# Mutating a nanobody against a Gongylonema pulchrum chitin-binding type-2 domain-containing protein

Target sequence: MFLGVPNIASQTIDSSIVCQQARVISDDVCKEPNGTFPVPDDCHKFIQCSNGHANMMPCAPGTFYDEKTKLCDHMTNAPPTCK

Starting nanobody, numbered sequentially like the target: QVQLQESGGGLEQPGGSLRLSCATSGVTGIINMMGWYRQAPGKQRELVATFLLTTRIKYADFVEGRFTISRDNAKNTVYLQMNGLRPEDTAVYYCHAEIRDRSSDIIQQYWGQGTQVTVSS

Predicted structure:
């Protein structure tokens, strides 16, 4: 969680390709305009499509995204591949 | 707009008790999670106790039976009864909700401003 982020990402595009902290994902993953989808290789996040735009969203700490329910759930229900 | 407001924090002795309250308002979706996290200085925020949609309750291992989560749906309030307090329970306690909007299937995380619990000998 980023607390107190006063600095705006008002950087010039010609300076650098720098902000890779948020993973860049294509809107093409949005098979429907709205909905949630799993993130390969990271069970603590999900892809959330809002009006056709994809965003990578975290589950709250100690939880994972459950593909069957499309909701975050407690780690006690996590599959073995979810650490 | 969803709002979560904590109260009931304060200073206690080891072995003492506190009851935290979280009043909720503005909820227009399905609540998947509703409960409590805590964050001590220099540490990551960690789950303490939560209700889940399936009426399950989960407690962190460190709770060790000392805390009880409860709710009063008529008052839109969730409580954390904290007994047997220890110095290591010192942290800011946050009310947390994960809510799914019924019309859009969008999941949102909501956090209160926090209430300080301090346990000192």
């Amino acid at each position: 969680m980023f607390l107190g982020v006063p600095n705006i990402a008002s950087q010039t595009i010609d300076s650098s390709i720098v902000c890779q902290q948020a993973r860049v994902i294509s809107d093409d993953v949005c098979k429907e305009p709205n909905g949630t989808f799993p993130v390969p290789d990271d069970c603590h996040k999900f892809i959330q499509c809002s009006n056709g735009h994809a965003n990578m969203m975290p589950c709250a700490p100690g939880t994972f995204y459950d593909e069957k329910t499309k909701l975050c759930d407690h780690m006690t229900n996590a599959p073995p591949t979810c650490k | 707009q969803v709002q979560l407001q904590e109260s009931g924090g304060g200073l206690e002795q080891p072995g003492g008790s506190l009851r935290l309250s979280c009043a909720t308002s503005g909820v227009t979706g399905i609540i998947n999670m509703m409960g409590w996290y805590r964050q001590a200085p220099g540490k990551q925020r960690e789950l303490v106790a939560t209700f889940l949609l399936t009426t399950r309750i989960k407690y962190a291992d460190f709770v060790e039976g000392r805390f009880t989560i409860s709710r009063d749906n008529a008052k839109n309030t969730v409580y954390l009864q904290m007994n047997g307090l220890r110095p290591e329970d010192t942290a800011v306690y946050y009310c947390h909700a994960e809510i799914r909007d019924r019309s859009s299937d969008i999941i949102q995380q909501y956090w209160g401003q926090g209430t300080q619990v301090t346990v000192s000998s």

All structures and binding effects here come from computation rather than measurement.

## Step 1: Arg56Phe/Arg100Asp/Ser104Gly/Ile106Leu

How do these CDR2 and CDR3 mutations affect the starting nanobody?

Prediction: The effect is strongly negative, and the complex cannot be modelled reliably. Phenylalanine cannot reproduce Arg56's salt bridge to target Asp73, a plausible cost, though the other mutations may contribute. The starting design remains the incumbent, the best so far.

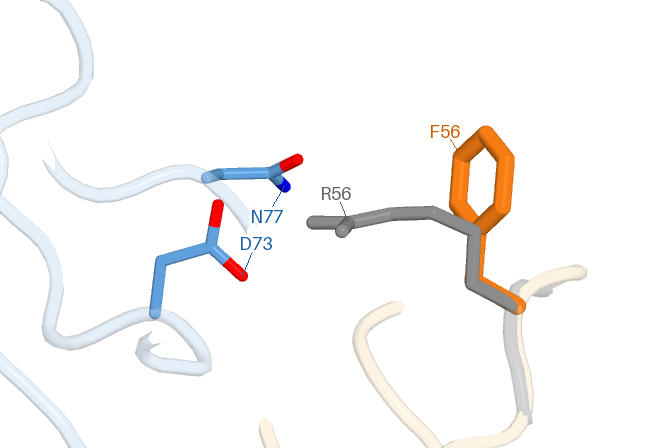
Arg56Phe overlaid on the earlier pose near target Asp73 and Asn77, with the old side chain gray, the new one orange and target residues blue. Dashes in these pictures mark polar contacts in a single prediction; the text follows the consensus of the predictions, so the two can differ.

## Step 2: Asn32Tyr/Met33Arg/Leu52Thr/Asp105Glu

What follows from mutating all three CDRs?

Prediction: A strongly negative effect, with no dependable pose. Originally, Asn32 rests against target Leu71 and hydrogen-bonds to the Cys72 backbone, while Met33 meets target Thr63. Added bulk and charge may fit poorly there.

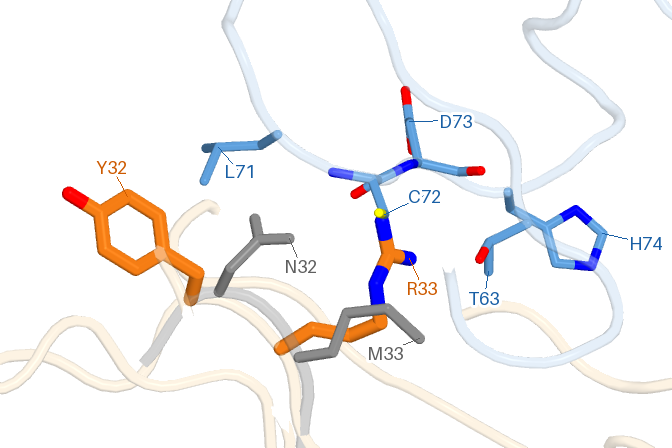
Asn32Tyr/Met33Arg overlaid on the earlier pose near target Thr63, Leu71 and Cys72.

## Step 3: Glu98Ser/Ile106Leu

How does this CDR3 pair fare?

Prediction: The effect is negative. Leu106 preserves the packing against target Gln48 and Ser50, but serine seems too short to reach target Cys72 as Glu98 did. Binder Asn32 also loses its hydrogen bond there, while binder Gln109 gains one to the target's Pro58 backbone.

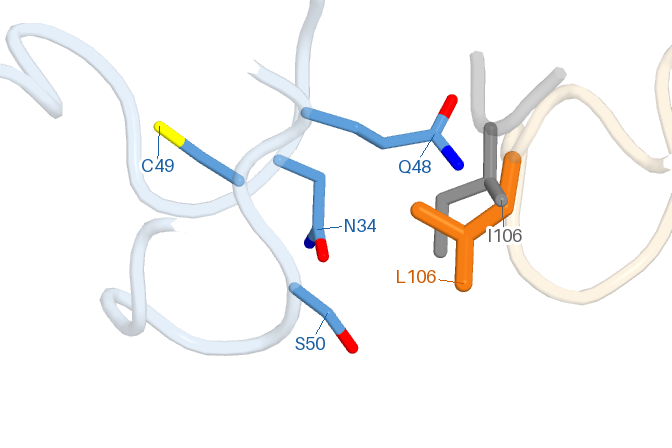
Ile106Leu beside target Asn34, Gln48 and Ser50.

## Step 4: Glu98Val/Arg100Ser

What do these smaller CDR3 residues do?

Prediction: Their effect is strongly negative, leaving the pose uncertain. Arg100 only grazed target Leu71, so the likelier problem is valine, whose side chain cannot replace Glu98's hydrogen bond to the target's Cys72 backbone.

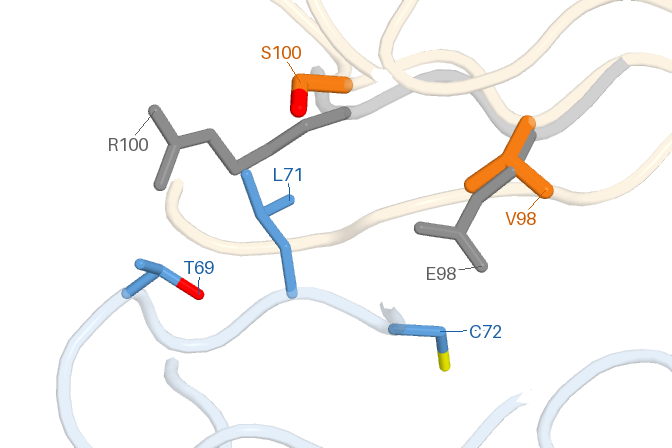
Glu98Val/Arg100Ser overlaid on the earlier pose near target Thr69, Leu71 and Cys72.

## Step 5: Met33Ala/Lys58Arg

What if CDR1 shrinks and CDR2 exchanges one basic residue for another?

Prediction: The effect is strongly negative, and no reliable pose emerges. Alanine removes most of the side chain covering target Thr63. Arginine may also disturb Lys58's fit against target His74 and its hydrogen bond to Thr76.

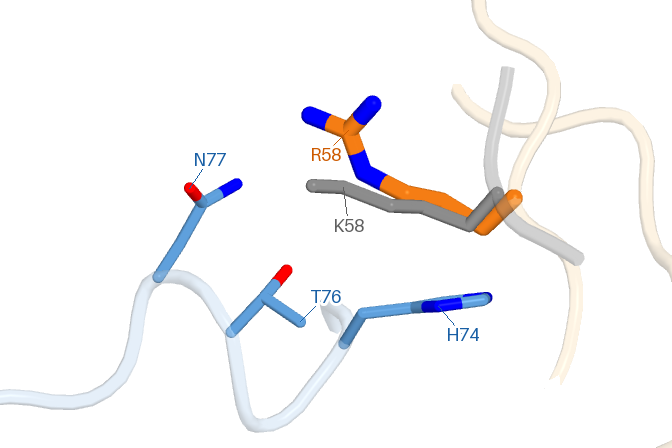
Lys58Arg beside target His74, Thr76 and Asn77.

## Step 6: Asn32Val/Leu52Ile/Glu98Gln/Ile106Leu

How does the nanobody respond to these similarly sized replacements?

Prediction: The effect is positive, making this the new incumbent. Val32 gives up a hydrogen bond but stays against target Leu71, Ile52 settles onto target His74, and Leu106 adds target Asn34 to its contacts. Gln98 keeps the hold on target Cys72 without a charge. Elsewhere, binder Arg100 bonds to the target's Thr69 backbone and framework Trp111 meets target Ala60. The gain may come from snugger packing, but no mutation is isolated.

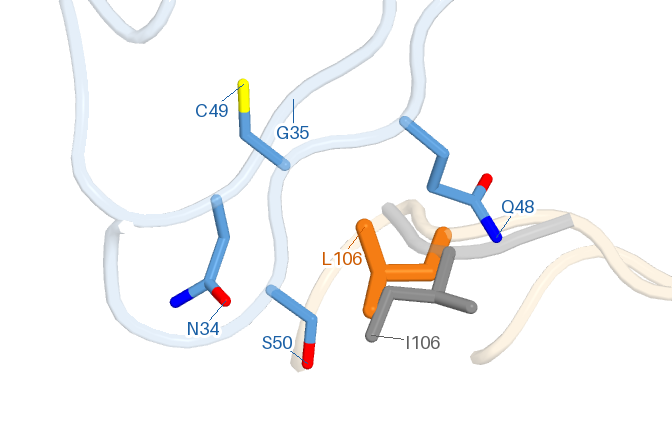
Ile106Leu beside target Asn34, Gln48 and Ser50.

## Step 7: Arg56His/Gln108Val

What does this pair do to the new incumbent?

Prediction: Its effect is negative. Neither new residue touches the target steadily, and binder Leu106 slips off target Ser50. Gln108 was marginal, so the lost salt bridge to target Asp73 is the likelier cause: histidine is shorter than arginine and mostly uncharged.

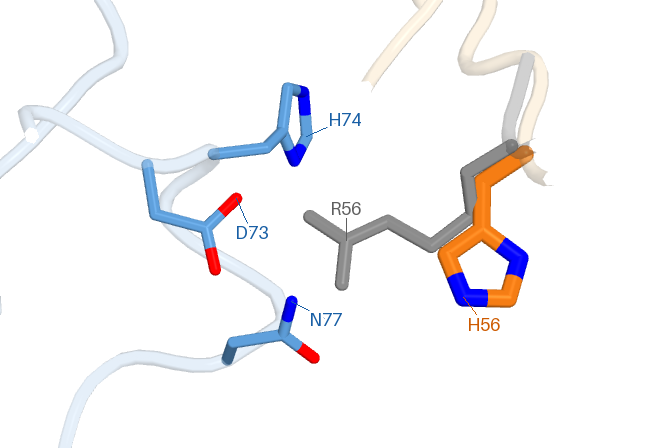
Arg56His beside target Asp73, His74 and Asn77.

## Step 8: Arg56Pro/Leu106Val

What comes of proline in CDR2 and valine in CDR3?

Prediction: A strongly negative effect, without a trustworthy pose. Proline cannot pair with target Asp73 and restricts the backbone, while valine has less reach than leucine toward target Asn34 and Ser50.

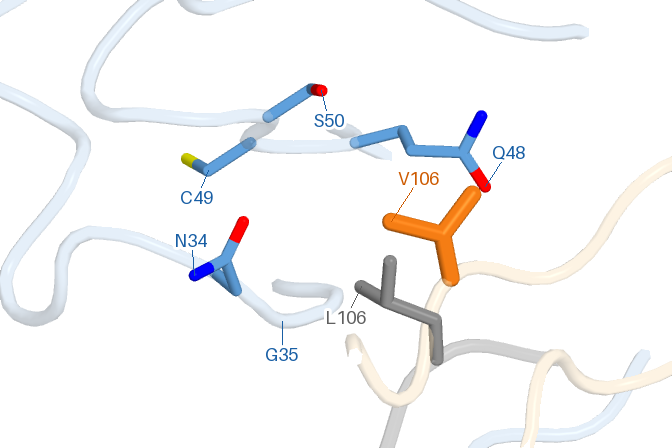
Leu106Val beside target Asn34, Gln48 and Ser50.

## Step 9: Arg100Phe/Gln108Ala

How do two nonpolar CDR3 replacements fare?

Prediction: The effect is neutral, so the incumbent stays. Arg100's hydrogen bonds to the backbone of target Thr69 and Lys70 give way to phenylalanine packing on Leu71, perhaps an even trade. Ala108 makes no lasting contact, and binder Leu106 leaves target Ser50.

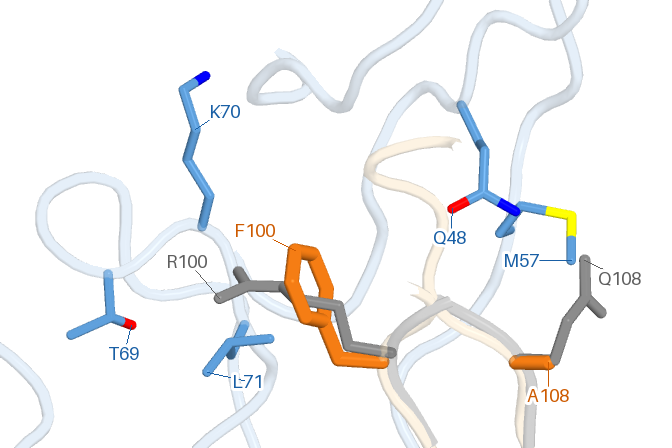
Arg100Phe/Gln108Ala near target Gln48, Thr69, Lys70 and Leu71.

## Step 10: Ser104Gly/Leu106Pro

What happens when glycine and proline enter CDR3?

Prediction: The effect is strongly negative. Pro106 retains target Gln48 but loses Asn34 and Ser50, while position 104 stays peripheral. Although binder Ile107 gains target Tyr65, reduced coverage and altered loop flexibility probably outweigh it.

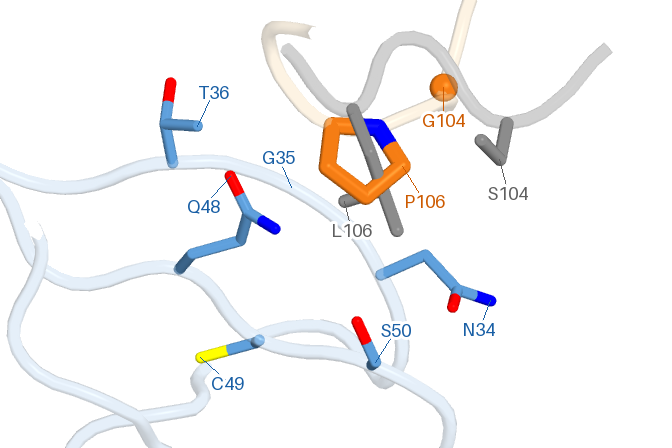
Ser104Gly/Leu106Pro near target Asn34, Gln48 and Ser50.

## Step 11: Arg56Tyr/Ser104Glu

How does a CDR2 aromatic combine with a CDR3 acid?

Prediction: Together they have a strongly negative effect. Tyr56 hydrogen-bonds to target Asn77, apparently a poor substitute for the Asp73 salt bridge. Glu104 merely brushes the target, and binder Leu106 loses target Ser50.

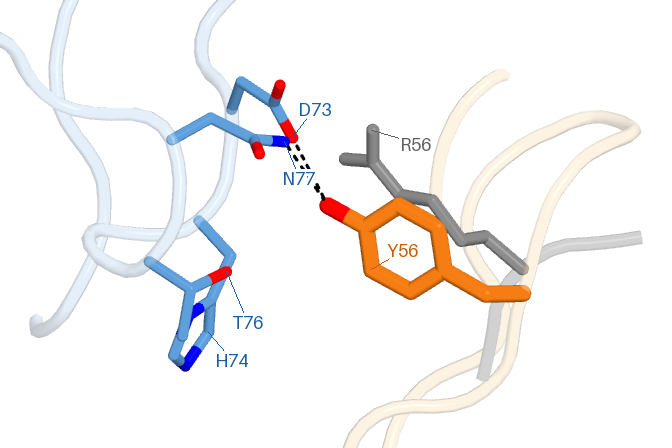
Arg56Tyr beside target Asp73 and Asn77.

## Step 12: Leu53Gly/Gln98Ile/Ser104Glu/Leu106Met

What results from this CDR2 and CDR3 set?

Prediction: The effect is strongly negative, with the pose unresolved. Positions 53 and 104 hardly touched the target. Isoleucine, however, lacks the amide that bonded to target Cys72, and methionine may not match leucine's fit around target Gln48.

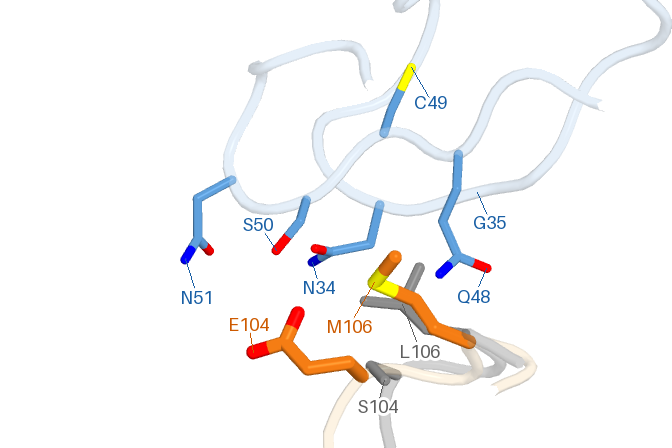
Ser104Glu/Leu106Met overlaid on the earlier pose near target Asn34, Gln48 and Ser50.

## Step 13: Lys58His/Arg102Ser

What does replacing two basic residues do?

Prediction: The effect is neutral, and the incumbent stands. His58 loses target Thr76 but both packs against and hydrogen-bonds to target His74, suggesting that lysine's charge is dispensable. Position 102 has no stable contact before or after.

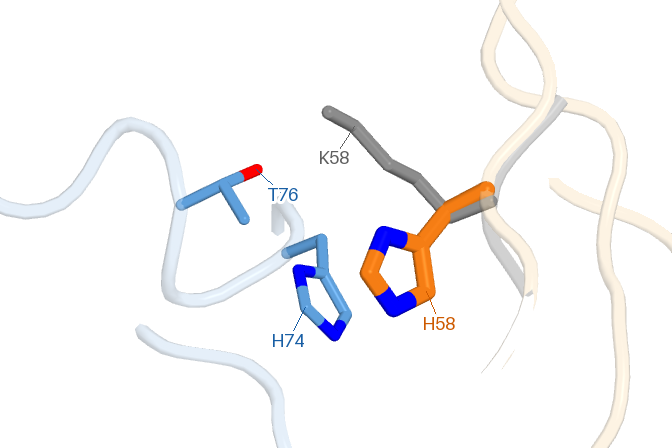
Lys58His beside target His74 and Thr76.

## Step 14: Val32Ile/Met33Glu/Arg56Asp/Arg100Lys

How do two conservative mutations and two new acids fare?

Prediction: The combined effect is strongly negative, with no credible pose. Asp56 would likely repel target Asp73, and Glu33 puts charge where methionine covered target Thr63. The milder mutations cannot be judged separately.

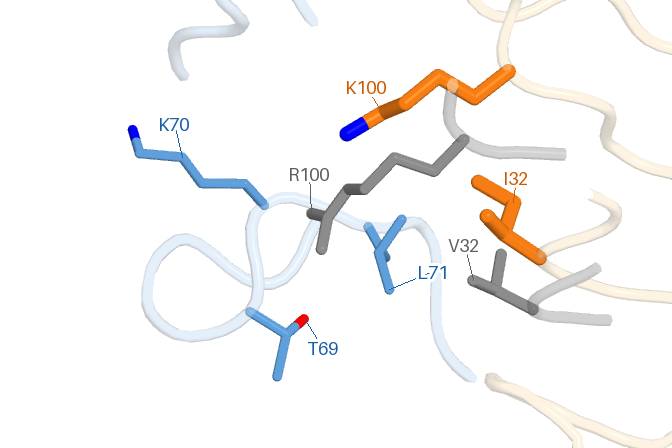
Val32Ile/Arg100Lys near target Thr69, Lys70 and Leu71.

## Step 15: Val32Asn/Leu53Met/Arg100Tyr/Ser104Arg

What if Asn32 returns alongside three other mutations?

Prediction: The effect is negative. Asn32 and Tyr100 both lie against target Leu71, Arg100's hydrogen bonds disappear, and positions 53 and 104 contribute little contact. Step 9 tolerated a similar trade at 100, so the contacts offer no clear explanation.

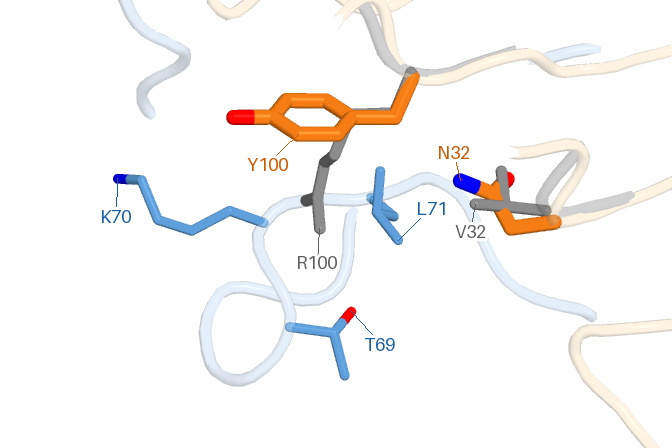
Val32Asn/Arg100Tyr near target Thr69, Lys70 and Leu71.

## Step 16: Lys58Tyr/Gln109Phe

What do aromatic rings in CDR2 and CDR3 bring?

Prediction: A positive effect, and this design becomes the incumbent. Tyr58 keeps the packing on target His74 and Thr76, while its hydrogen bond moves from Thr76 to Asn77. Where Gln109 only skimmed the surface, phenylalanine nestles against target Phe46, Met57 and Cys72. Covering that hydrophobic patch plausibly helps, though either mutation could drive the gain. Binder Ile107 loses target Leu71, and binder Trp111 loses target Pro61.

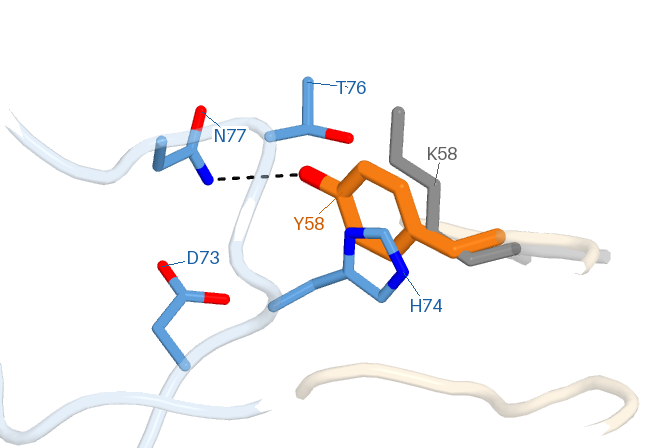
Lys58Tyr beside target His74, Thr76 and Asn77.

## Step 17: Leu106Val/Ile107Phe

What if one CDR3 residue shrinks and its neighbor grows?

Prediction: The effect is strongly negative. Val106 reaches only target Gln48. Phe107 keeps its backbone hydrogen bond to that residue but trades target Phe46 for Thr36, Lys70 and Leu71. The ring may crowd other binder residues, since Val32 loses target Leu71 and Gln98 loses target Cys72.

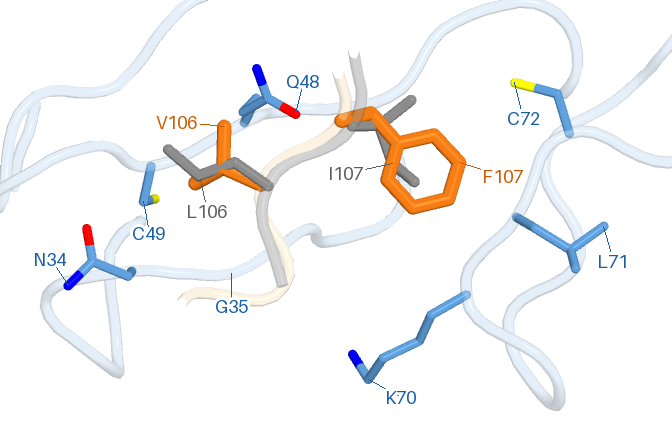
Leu106Val/Ile107Phe near target Gln48, Lys70 and Leu71.

## Step 18: Tyr58Leu/Leu106Thr/Ile107Trp/Phe109Met

How does this redistribution of side-chain bulk fare?

Prediction: Its effect is strongly negative, and the pose is unreliable. Leucine cannot make Tyr58's hydrogen bond to target Asn77, and threonine offers less packing at 106. Tryptophan and methionine may also upset the fit around target Phe46.

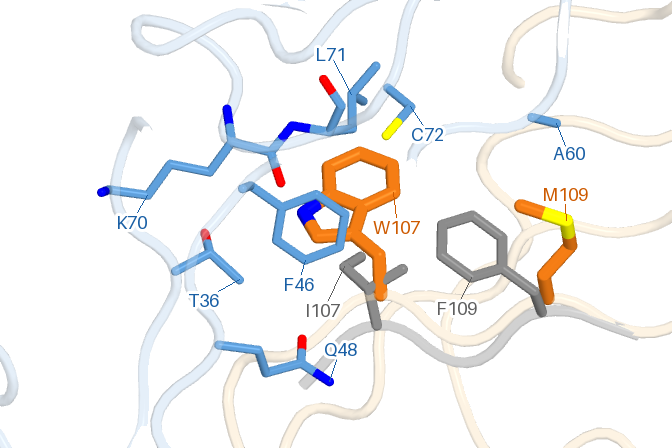
Ile107Trp/Phe109Met overlaid on the earlier pose near target Phe46, Gln48 and Leu71.

## Step 19: Val32Leu/Tyr58Pro/Leu106Phe/Phe109His

What follows from these mutations across the CDRs?

Prediction: The effect is strongly negative, with no convincing pose. Proline removes the ring that lay on target His74 and Thr76, and histidine brings polarity to the patch around target Phe46. Larger residues at 32 and 106 may add crowding.

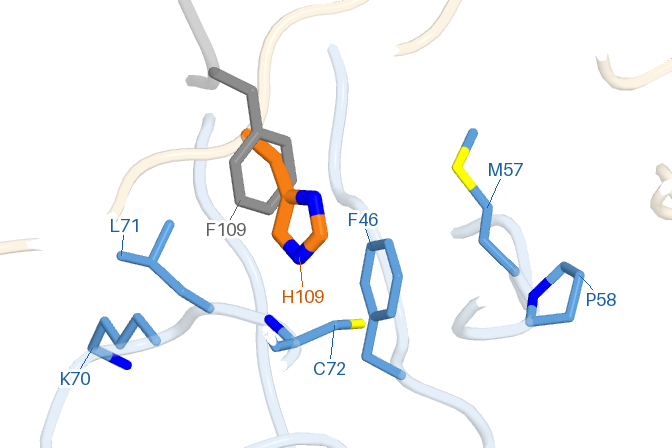
Phe109His beside target Phe46, Met57 and Cys72.

## The final design

The best design comes from step 16 and carries Asn32Val/Leu52Ile/Lys58Tyr/Glu98Gln/Ile106Leu/Gln109Phe. Relative to the start, the predicted effect is strongly positive, and the interface is modelled with confidence.

Final sequence: QVQLQESGGGLEQPGGSLRLSCATSGVTGIIVMMGWYRQAPGKQRELVATFILTTRIYYADFVEGRFTISRDNAKNTVYLQMNGLRPEDTAVYYCHAQIRDRSSDLIQFYWGQGTQVTVSS

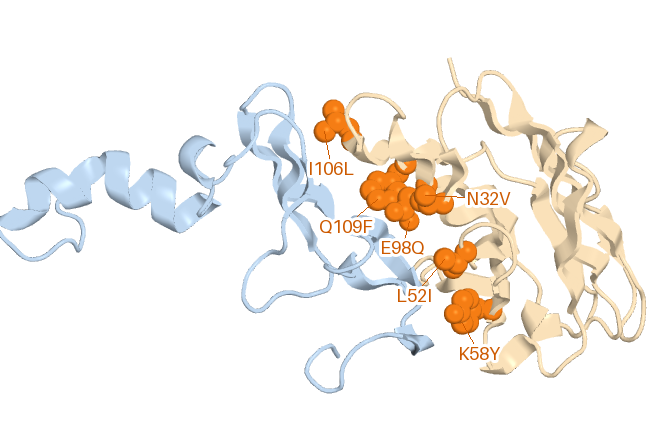
The final complex, with the target pale blue, the binder pale orange and side chains that differ from the start as orange spheres.

## What this target wants

The predictions favor arginine at binder position 56, opposite target Asp73, and a long polar side chain such as glutamine at 98, reaching the target's Cys72 backbone. They also favor tyrosine at 58 along target His74, Thr76 and Asn77, and phenylalanine at 109 on target Phe46 and Met57.

Medium-sized nonpolar binder residues supply much of the remaining packing: Val32 on target Leu71, Met33 on target Thr63, Leu106 across target Asn34, Gln48 and Ser50, and Ile107 on target Phe46. Binder Tyr37, His96 and Trp111, never varied, gather around target Ala60. Positions 100, 102 and 108 appear more permissive.

Because mutations always came in groups, the warnings are inferences. The predictions disfavor replacing Arg56 or Met33, short or nonpolar residues at 98, departures from leucine or isoleucine at 106, bulky aromatics at 107, and proline at 56, 58 or 106.